User: Which surface of the target does this minibinder cover? The target is a bacterial four helix bundle protein.

Target sequence: MDKVKSYTDLLVWQKSIELVKEVYLITKSFPKEEVYGLTSQIRRATVSISSNIAEGFMRQYKPEIIQFLYISLGSCGELHTQLVIAKELKFITEYQLDNLTTKHLFFISRMLQNLIKSLRNK

Starting binder: MSLSELLQEAFEKAQEAVESGKLSLDDAAMVMAVFQMFQAKVRLGDDVSEEELMARLEDYSEEAKEFARQKFREIFGNQ

Structure prediction before any mutation:
Amino acid sequence: MDKVKSYTDLLVWQKSIELVKEVYLITKSFPKEEVYGLTSQIRRATVSISSNIAEGFMRQYKPEIIQFLYISLGSCGELHTQLVIAKELKFITEYQLDNLTTKHLFFISRMLQNLIKSLRNK
Amino acid sequence: MSLSELLQEAFEKAQEAVESGKLSLDDAAMVMAVFQMFQAKVRLGDDVSEEELMARLEDYSEEAKEFARQKFREIFGNQ
């Protein structure tokens, strides 16, 4: 199996990359003092979602695959919390938060949860 | 069309269905989560079926089941 090709064809990975693009776009408008603060933290959590999906699918052993998918799912929770913080600090609007969650993060989280359940039950 | 391209198209159709009110957000997200899991199963050499699809969507709307059935046949039909 071509391992690089294996995760780049996955819907969940592809959607996580789209989320990275949206997060980088929205965080461009954050205050400059946040460049090494919340902006950096949000971008790192978002990239971690994609990176851990790829890391998991480069493994052959199901427990390792599941472990990285759980790490990716954890990064979804971290990102959501940080986006809520950004909204409370008025760096993004309620509409922007809702759009990122309903069009992107919610789908990715459900995909990760369902995939983990399937791998554990097989 | 590749499996990946078919899944991307289905995702776009699912989002359109949410925006038009034909599917709830939760219905659409669950359908696409099942399709993502099916994609992964096929890559690992496991079988997928319409029967498993319907079982996983048992508690979801008839609109979700019909959308999913149609897309399953387009995406995973005739291996």
């Amino acid at each position: 199996m071509d391992k690089v090709k294996s995760y780049t064809d996955l819907l969940v990975w592809q959607k996580s990359i789209e989320l990275v693009k949206e997060v980088y776009l929205i965080t461009k408008s954050f205050p400059k003092e946040e460049v090494y603060g919340l902006t950096s933290q949000i971008r790192r959590a978002t990239v971690s979602i994609s990176s851990n999906i790829a890391e998991g699918f480069m493994r052959q052993y199901k427990p390792e695959i599941i472990q990285f998918l759980y790490i990716s799912l954890g990064s979804c929770g971290e990102l959501h919390t940080q986006l809520v913080i950004a909204k409370e600090l008025k760096f993004i609007t309620e509409y922007q938060l809702d759009n990122l969650t309903t069009k992107h993060l919610f789908f990715i989280s459900r995909m990760l949860q369902n995939l983990i359940k399937s791998l554990r039950n097989k | 069309m590749s499996l990946s391209e078919l899944l991307q198209e289905a995702f776009e159709k699912a989002q359109e269905a949410v925006e038009s009110g034909k599917l709830s957000l939760d219905d659409a997200a669950m359908v696409m989560a099942v399709f993502q899991m099916f994609q992964a199963k096929v890559r690992l050499g496991d079988d997928v079926s319409e029967e498993e699809l319907m079982a996983r969507l048992e508690d979801y709307s008839e609109e979700a089941k019909e959308f999913a059935r149609q897309k399953f046949r387009e995406i995973f039909g005739n291996q």

Expert: It covers a mostly helical surface, centred on target residues D9 to K15 and T102 to S118, using its own helices 1 and 2. All structures and outcomes here are computed, and none has been confirmed by experiment. Each trial is compared with the parent, the best design so far.

User: Which way does binding move with Q36Y in the binder?

Expert: Sharply downward, in the prediction. Q36, on helix 2, hydrogen bonds to the backbone of target L11 and V12 and rests against V12 and M111. The tyrosine variant has no reliable placement. Its rigid ring probably cannot fit where the amide reaches the backbone.

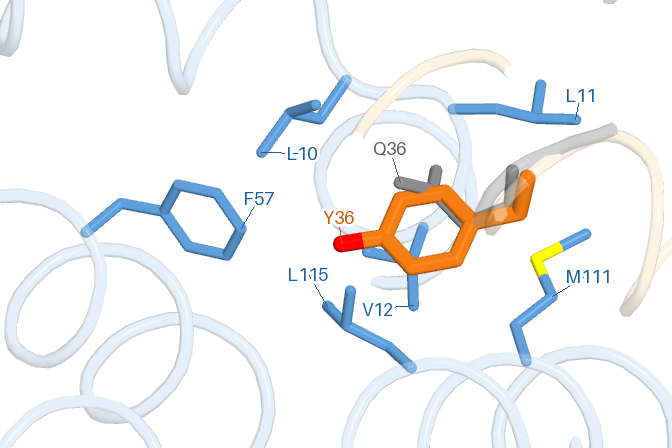
Q36Y, with the old side chain gray, the new one orange, and target residues including L11, V12 and M111 blue. Only one of the repeated predictions is pictured each time, with dashes for its possible hydrogen bonds; the text counts only contacts that most of the models share.

User: Does Q8Y tighten or loosen binding?

Expert: It loosens it, by the look of the prediction. Q8, on helix 1, touches target L11 and hydrogen bonds to Q14 and K15. Tyrosine bonds to target E18 instead, and binder S4 loses its bond to target Q14. New contacts elsewhere apparently do not repay the loss of this polar network.

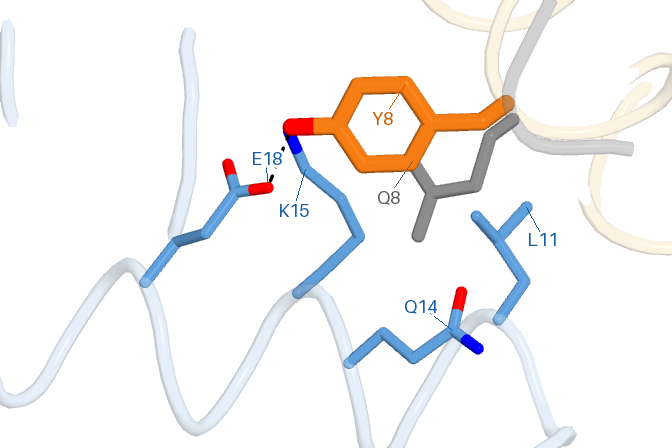
Q8Y beside target L11, Q14, K15 and E18.

User: Is D46W worth making?

Expert: Not for binding, as little change is expected. The binder's loop residue D46 forms a salt bridge with target K122, while tryptophan finds no lasting partner. Binder R43 gains a salt bridge with target D9, so the loss may be offset or simply unimportant. The parent stays.

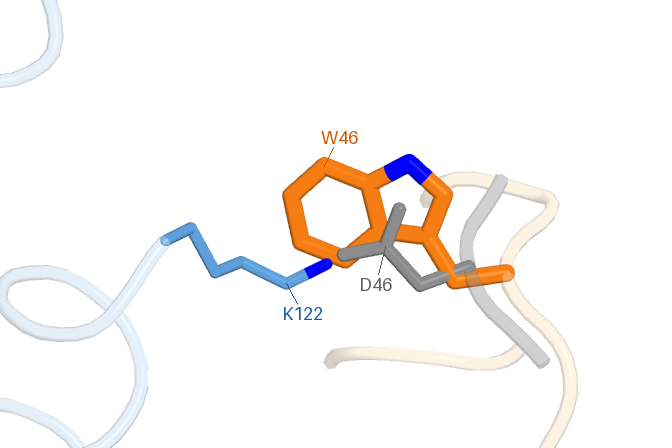
D46W with target K122.

User: Would A28V make the binder worse or better?

Expert: Much worse, as modelled. Both residues touch target F107 from helix 2, but with valine, binder M32 loses F107, and binder Q15 and E19 lose their polar links to target K103. The extra bulk seems to shift the surrounding interface.

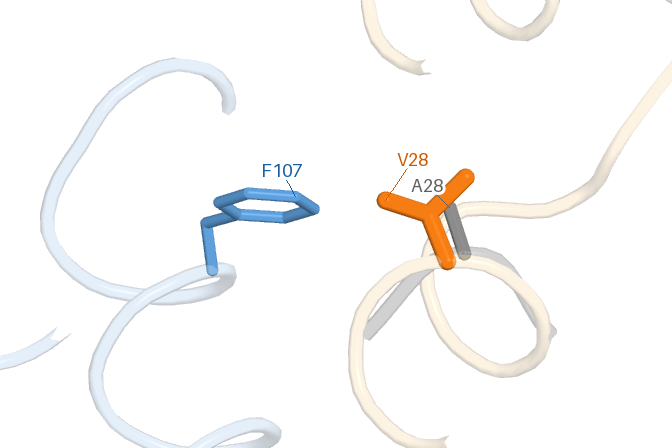
A28V at target F107, with the old binder overlaid on the new pose.

User: Would you expect F11R to help the binder engage?

Expert: No, it is predicted to hinder engagement severely. F11, on helix 1, lies against target K15, F107 and M111, and the arginine variant has no dependable bound arrangement. Burying a charge in this largely nonpolar patch, beside a lysine, is probably costly.

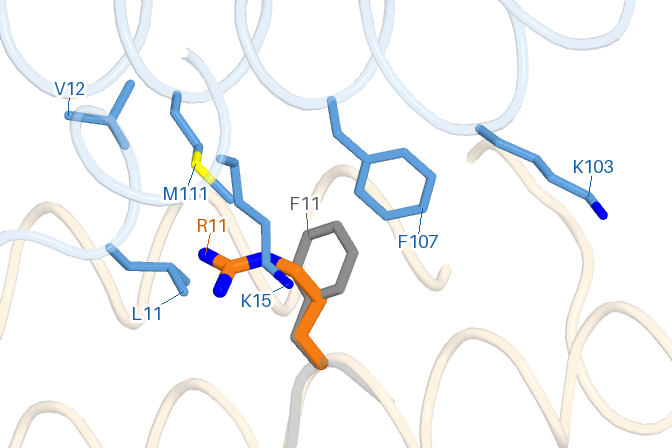
F11R overlaid on the parent's pose, near target K15, F107 and M111.

User: Summarise the consequence of Q39V.

Expert: Greatly reduced predicted binding. Q39, on helix 2, hydrogen bonds to the backbone of target D9 and L11 while touching L10. A valine side chain cannot make such bonds, which may be why the binder's position becomes uncertain.

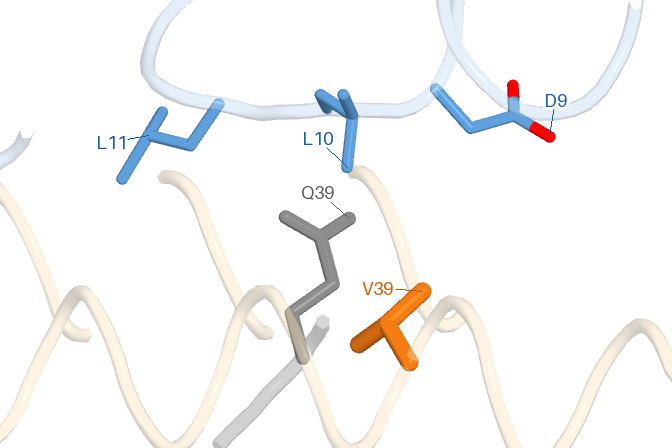
Q39V with target D9, L10 and L11.

User: In which direction does A28W take binding?

Expert: Steeply downward, as computed. Alanine sits against target F107, whereas tryptophan yields no trustworthy complex. Together with valine, this suggests there is room for only a very small side chain.

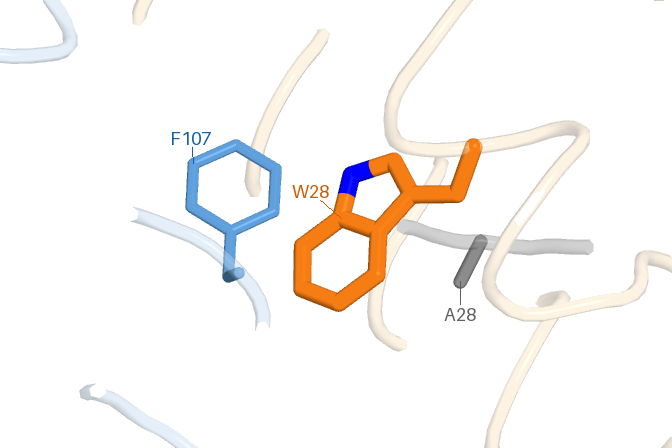
A28W next to target F107.

User: Is binding tighter or looser with Q39L?

Expert: Far looser, according to the prediction. Leucine is close to glutamine in size but lacks the amide that bonds to the backbone of target D9 and L11. No convincing pose emerges, so filling the space appears insufficient.

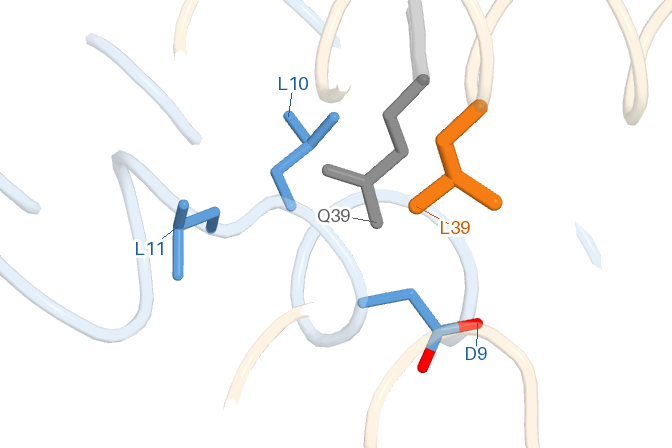
Q39L beside target D9, L10 and L11.

User: What about A33F? Is it worthwhile?

Expert: Probably not, since binding is predicted to fall. A33, on helix 2, nestles among target R110, M111 and N114. Phenylalanine reaches N114, L115 and S118 instead. Although some contacts form elsewhere, binder L25 loses target T102 and binder A29 loses target F106. The ring may lever the start of the helix away.

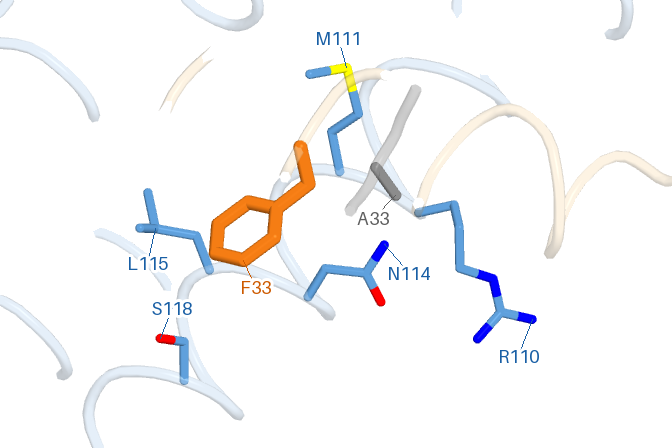
A33F among target R110, M111, N114, L115 and S118.

User: Hypothetically, is A29N better or worse?

Expert: Far worse, in the prediction. The methyl of A29, on helix 2, tucks against target F106, F107 and R110. With asparagine the binder cannot be placed reliably, plausibly because a larger, polar group is ill suited to this snug aromatic site.

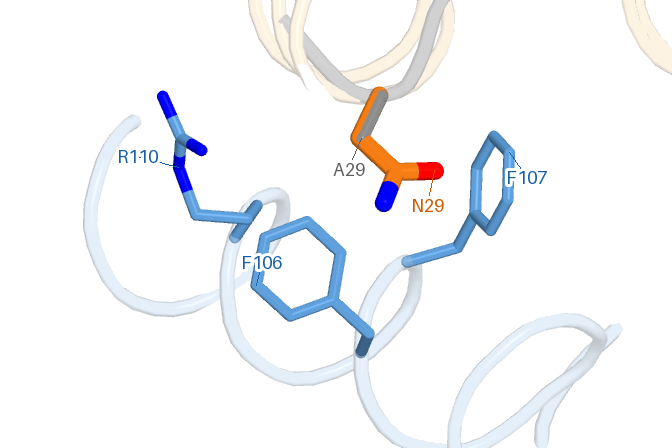
A29N overlaid on the parent's pose, with target F106, F107 and R110.

User: Should F11I help engagement?

Expert: No, it is expected to hinder it badly. Isoleucine is still hydrophobic, yet no credible pose replaces the one in which phenylalanine spans target K15, F107 and M111. Taken with arginine, this suggests the ring's shape and reach matter too.

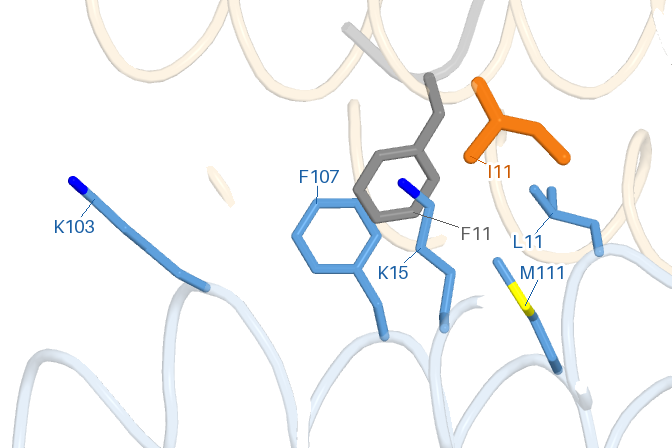
F11I overlaid on the parent's pose, beside target K15, F107 and M111.

User: Sum up what Q39I does.

Expert: It greatly reduces modelled binding and leaves the pose unresolved. Like valine and leucine, isoleucine cannot replace glutamine's bonds to the backbone of target D9 and L11. Missing polarity is the likely common cause.

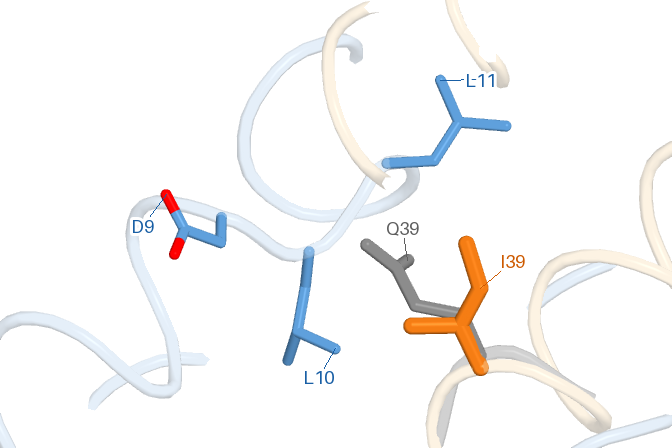
Q39I overlaid on the parent's pose, with target D9, L10 and L11.

User: Does binding go up or down with R43Y?

Expert: Up, as predicted binding improves. R43, on helix 2, touches target S6 and L10 and hydrogen bonds to the S6 backbone. Tyrosine gives up that bond and lies against target D9 and L10, perhaps covering them better than a flexible, charged chain does. R43Y becomes part of the parent.

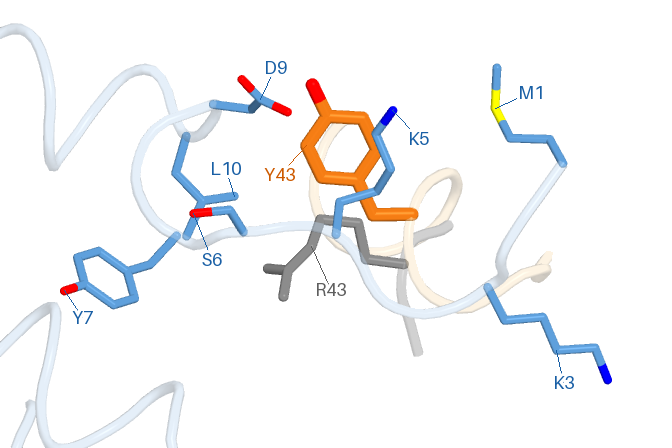
R43Y with target residues including S6, D9 and L10.

User: On this parent, does Q39N tighten or loosen binding?

Expert: Seemingly neither, as modelled. Asparagine loses the backbone bond to target D9 but keeps the one to L11, along with the L10 contact. Binder Y43 meanwhile exchanges target D9 for F57 and Q60. Retaining an amide probably separates this from the nonpolar substitutions. The parent keeps Q39.

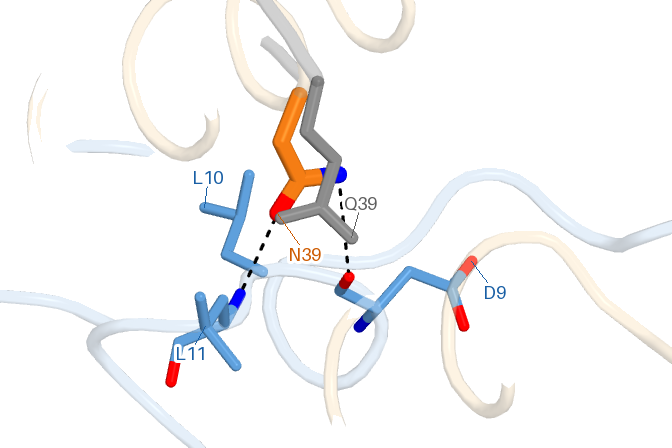
Q39N near target D9, L10 and L11.

User: Would Q15E be worth it?

Expert: Not for binding, which is predicted to stay about level. Q15, on helix 1, hydrogen bonds to the backbone of target K103, whereas glutamate only grazes that residue and forms no salt bridge. The original bond appears dispensable, but the substitution is not kept.

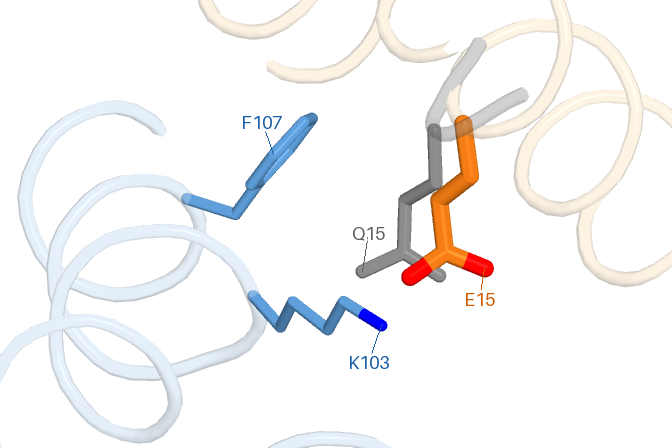
Q15E with target K103 and F107.

User: Would M30Q make binding worse or better?

Expert: Better, by the prediction. M30, on helix 2, only brushes target R110 and N114, while glutamine hydrogen bonds to both. Binder Q36 also gains contact with target L115. An amide seems the better match for these polar neighbours, and M30Q joins R43Y in the parent.

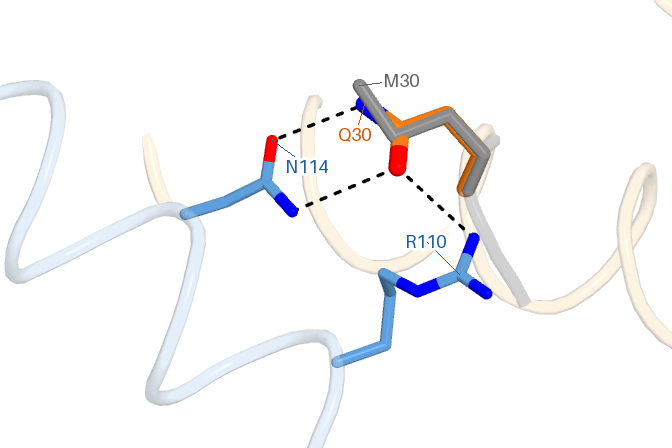
M30Q beside target R110 and N114.

User: Do you expect M32A to help?

Expert: No, it is predicted to hinder engagement. Both side chains touch target F107 from helix 2, and binder Q36 even gains target L11, so the contacts alone do not explain the decline. Methionine may simply fill the space more completely.

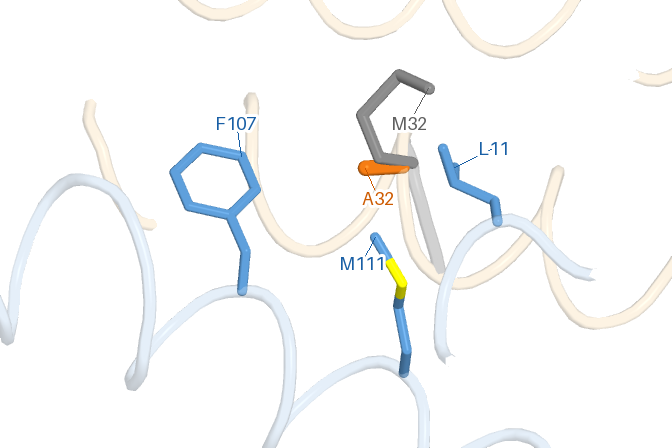
M32A with target L11, F107 and M111.

User: In brief, what is the consequence of D46E?

Expert: Essentially unaltered predicted binding. In this parent, D46 has no persistent contact with the target, and the longer glutamate finds none either. The loop seems peripheral, and D46 stays.

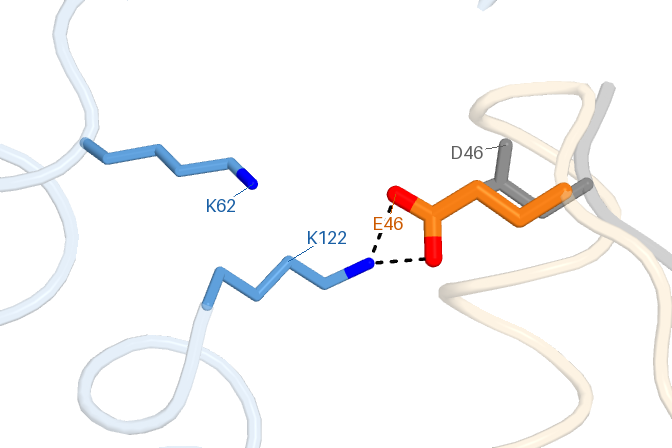
D46E with target K62 and K122.

User: Which design is best overall?

Expert: The M30Q/R43Y variant, which has a confidently modelled interface and is predicted to bind far better than the starting design.

Final sequence: MSLSELLQEAFEKAQEAVESGKLSLDDAAQVMAVFQMFQAKVYLGDDVSEEELMARLEDYSEEAKEFARQKFREIFGNQ

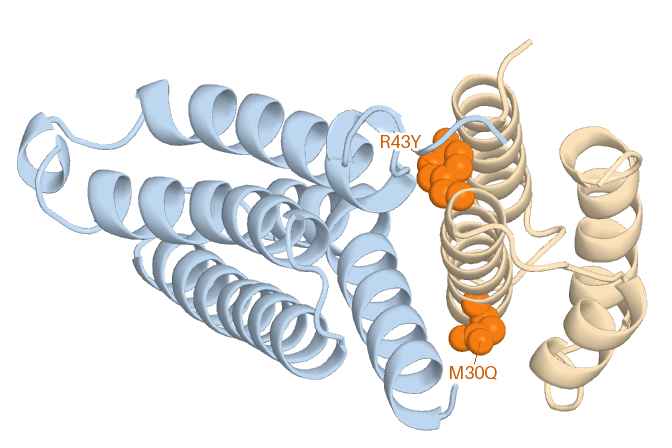
The whole final complex, with the target pale blue, the binder pale orange, and the M30Q/R43Y side chains as orange spheres.

User: What does this target want from a binder?

Expert: The predictions favor a closely fitted nonpolar centre over target F106, F107 and M111. The binder supplies an aromatic ring at 11, a long hydrophobic side chain at 32, and alanines at 28, 29 and 33, where larger replacements all fare worse.

Around that centre, they favor amides placed to hydrogen bond. Binder Q36 and Q39 reach the target backbone between D9 and V12, with asparagine tolerated at 39. Binder Q8 meets target Q14 and K15, and binder Q30 meets target R110 and N114. Tyrosine is preferred to arginine at binder position 43, where it covers target V4, D9 and L10 in the final design.

Binder positions 15 and 46 look indifferent to the substitutions tried. The predictions argue against enlarging the interface alanines, replacing the ring at 11, trimming 32, putting tyrosine at 8 or 36, and placing a purely nonpolar side chain at 39.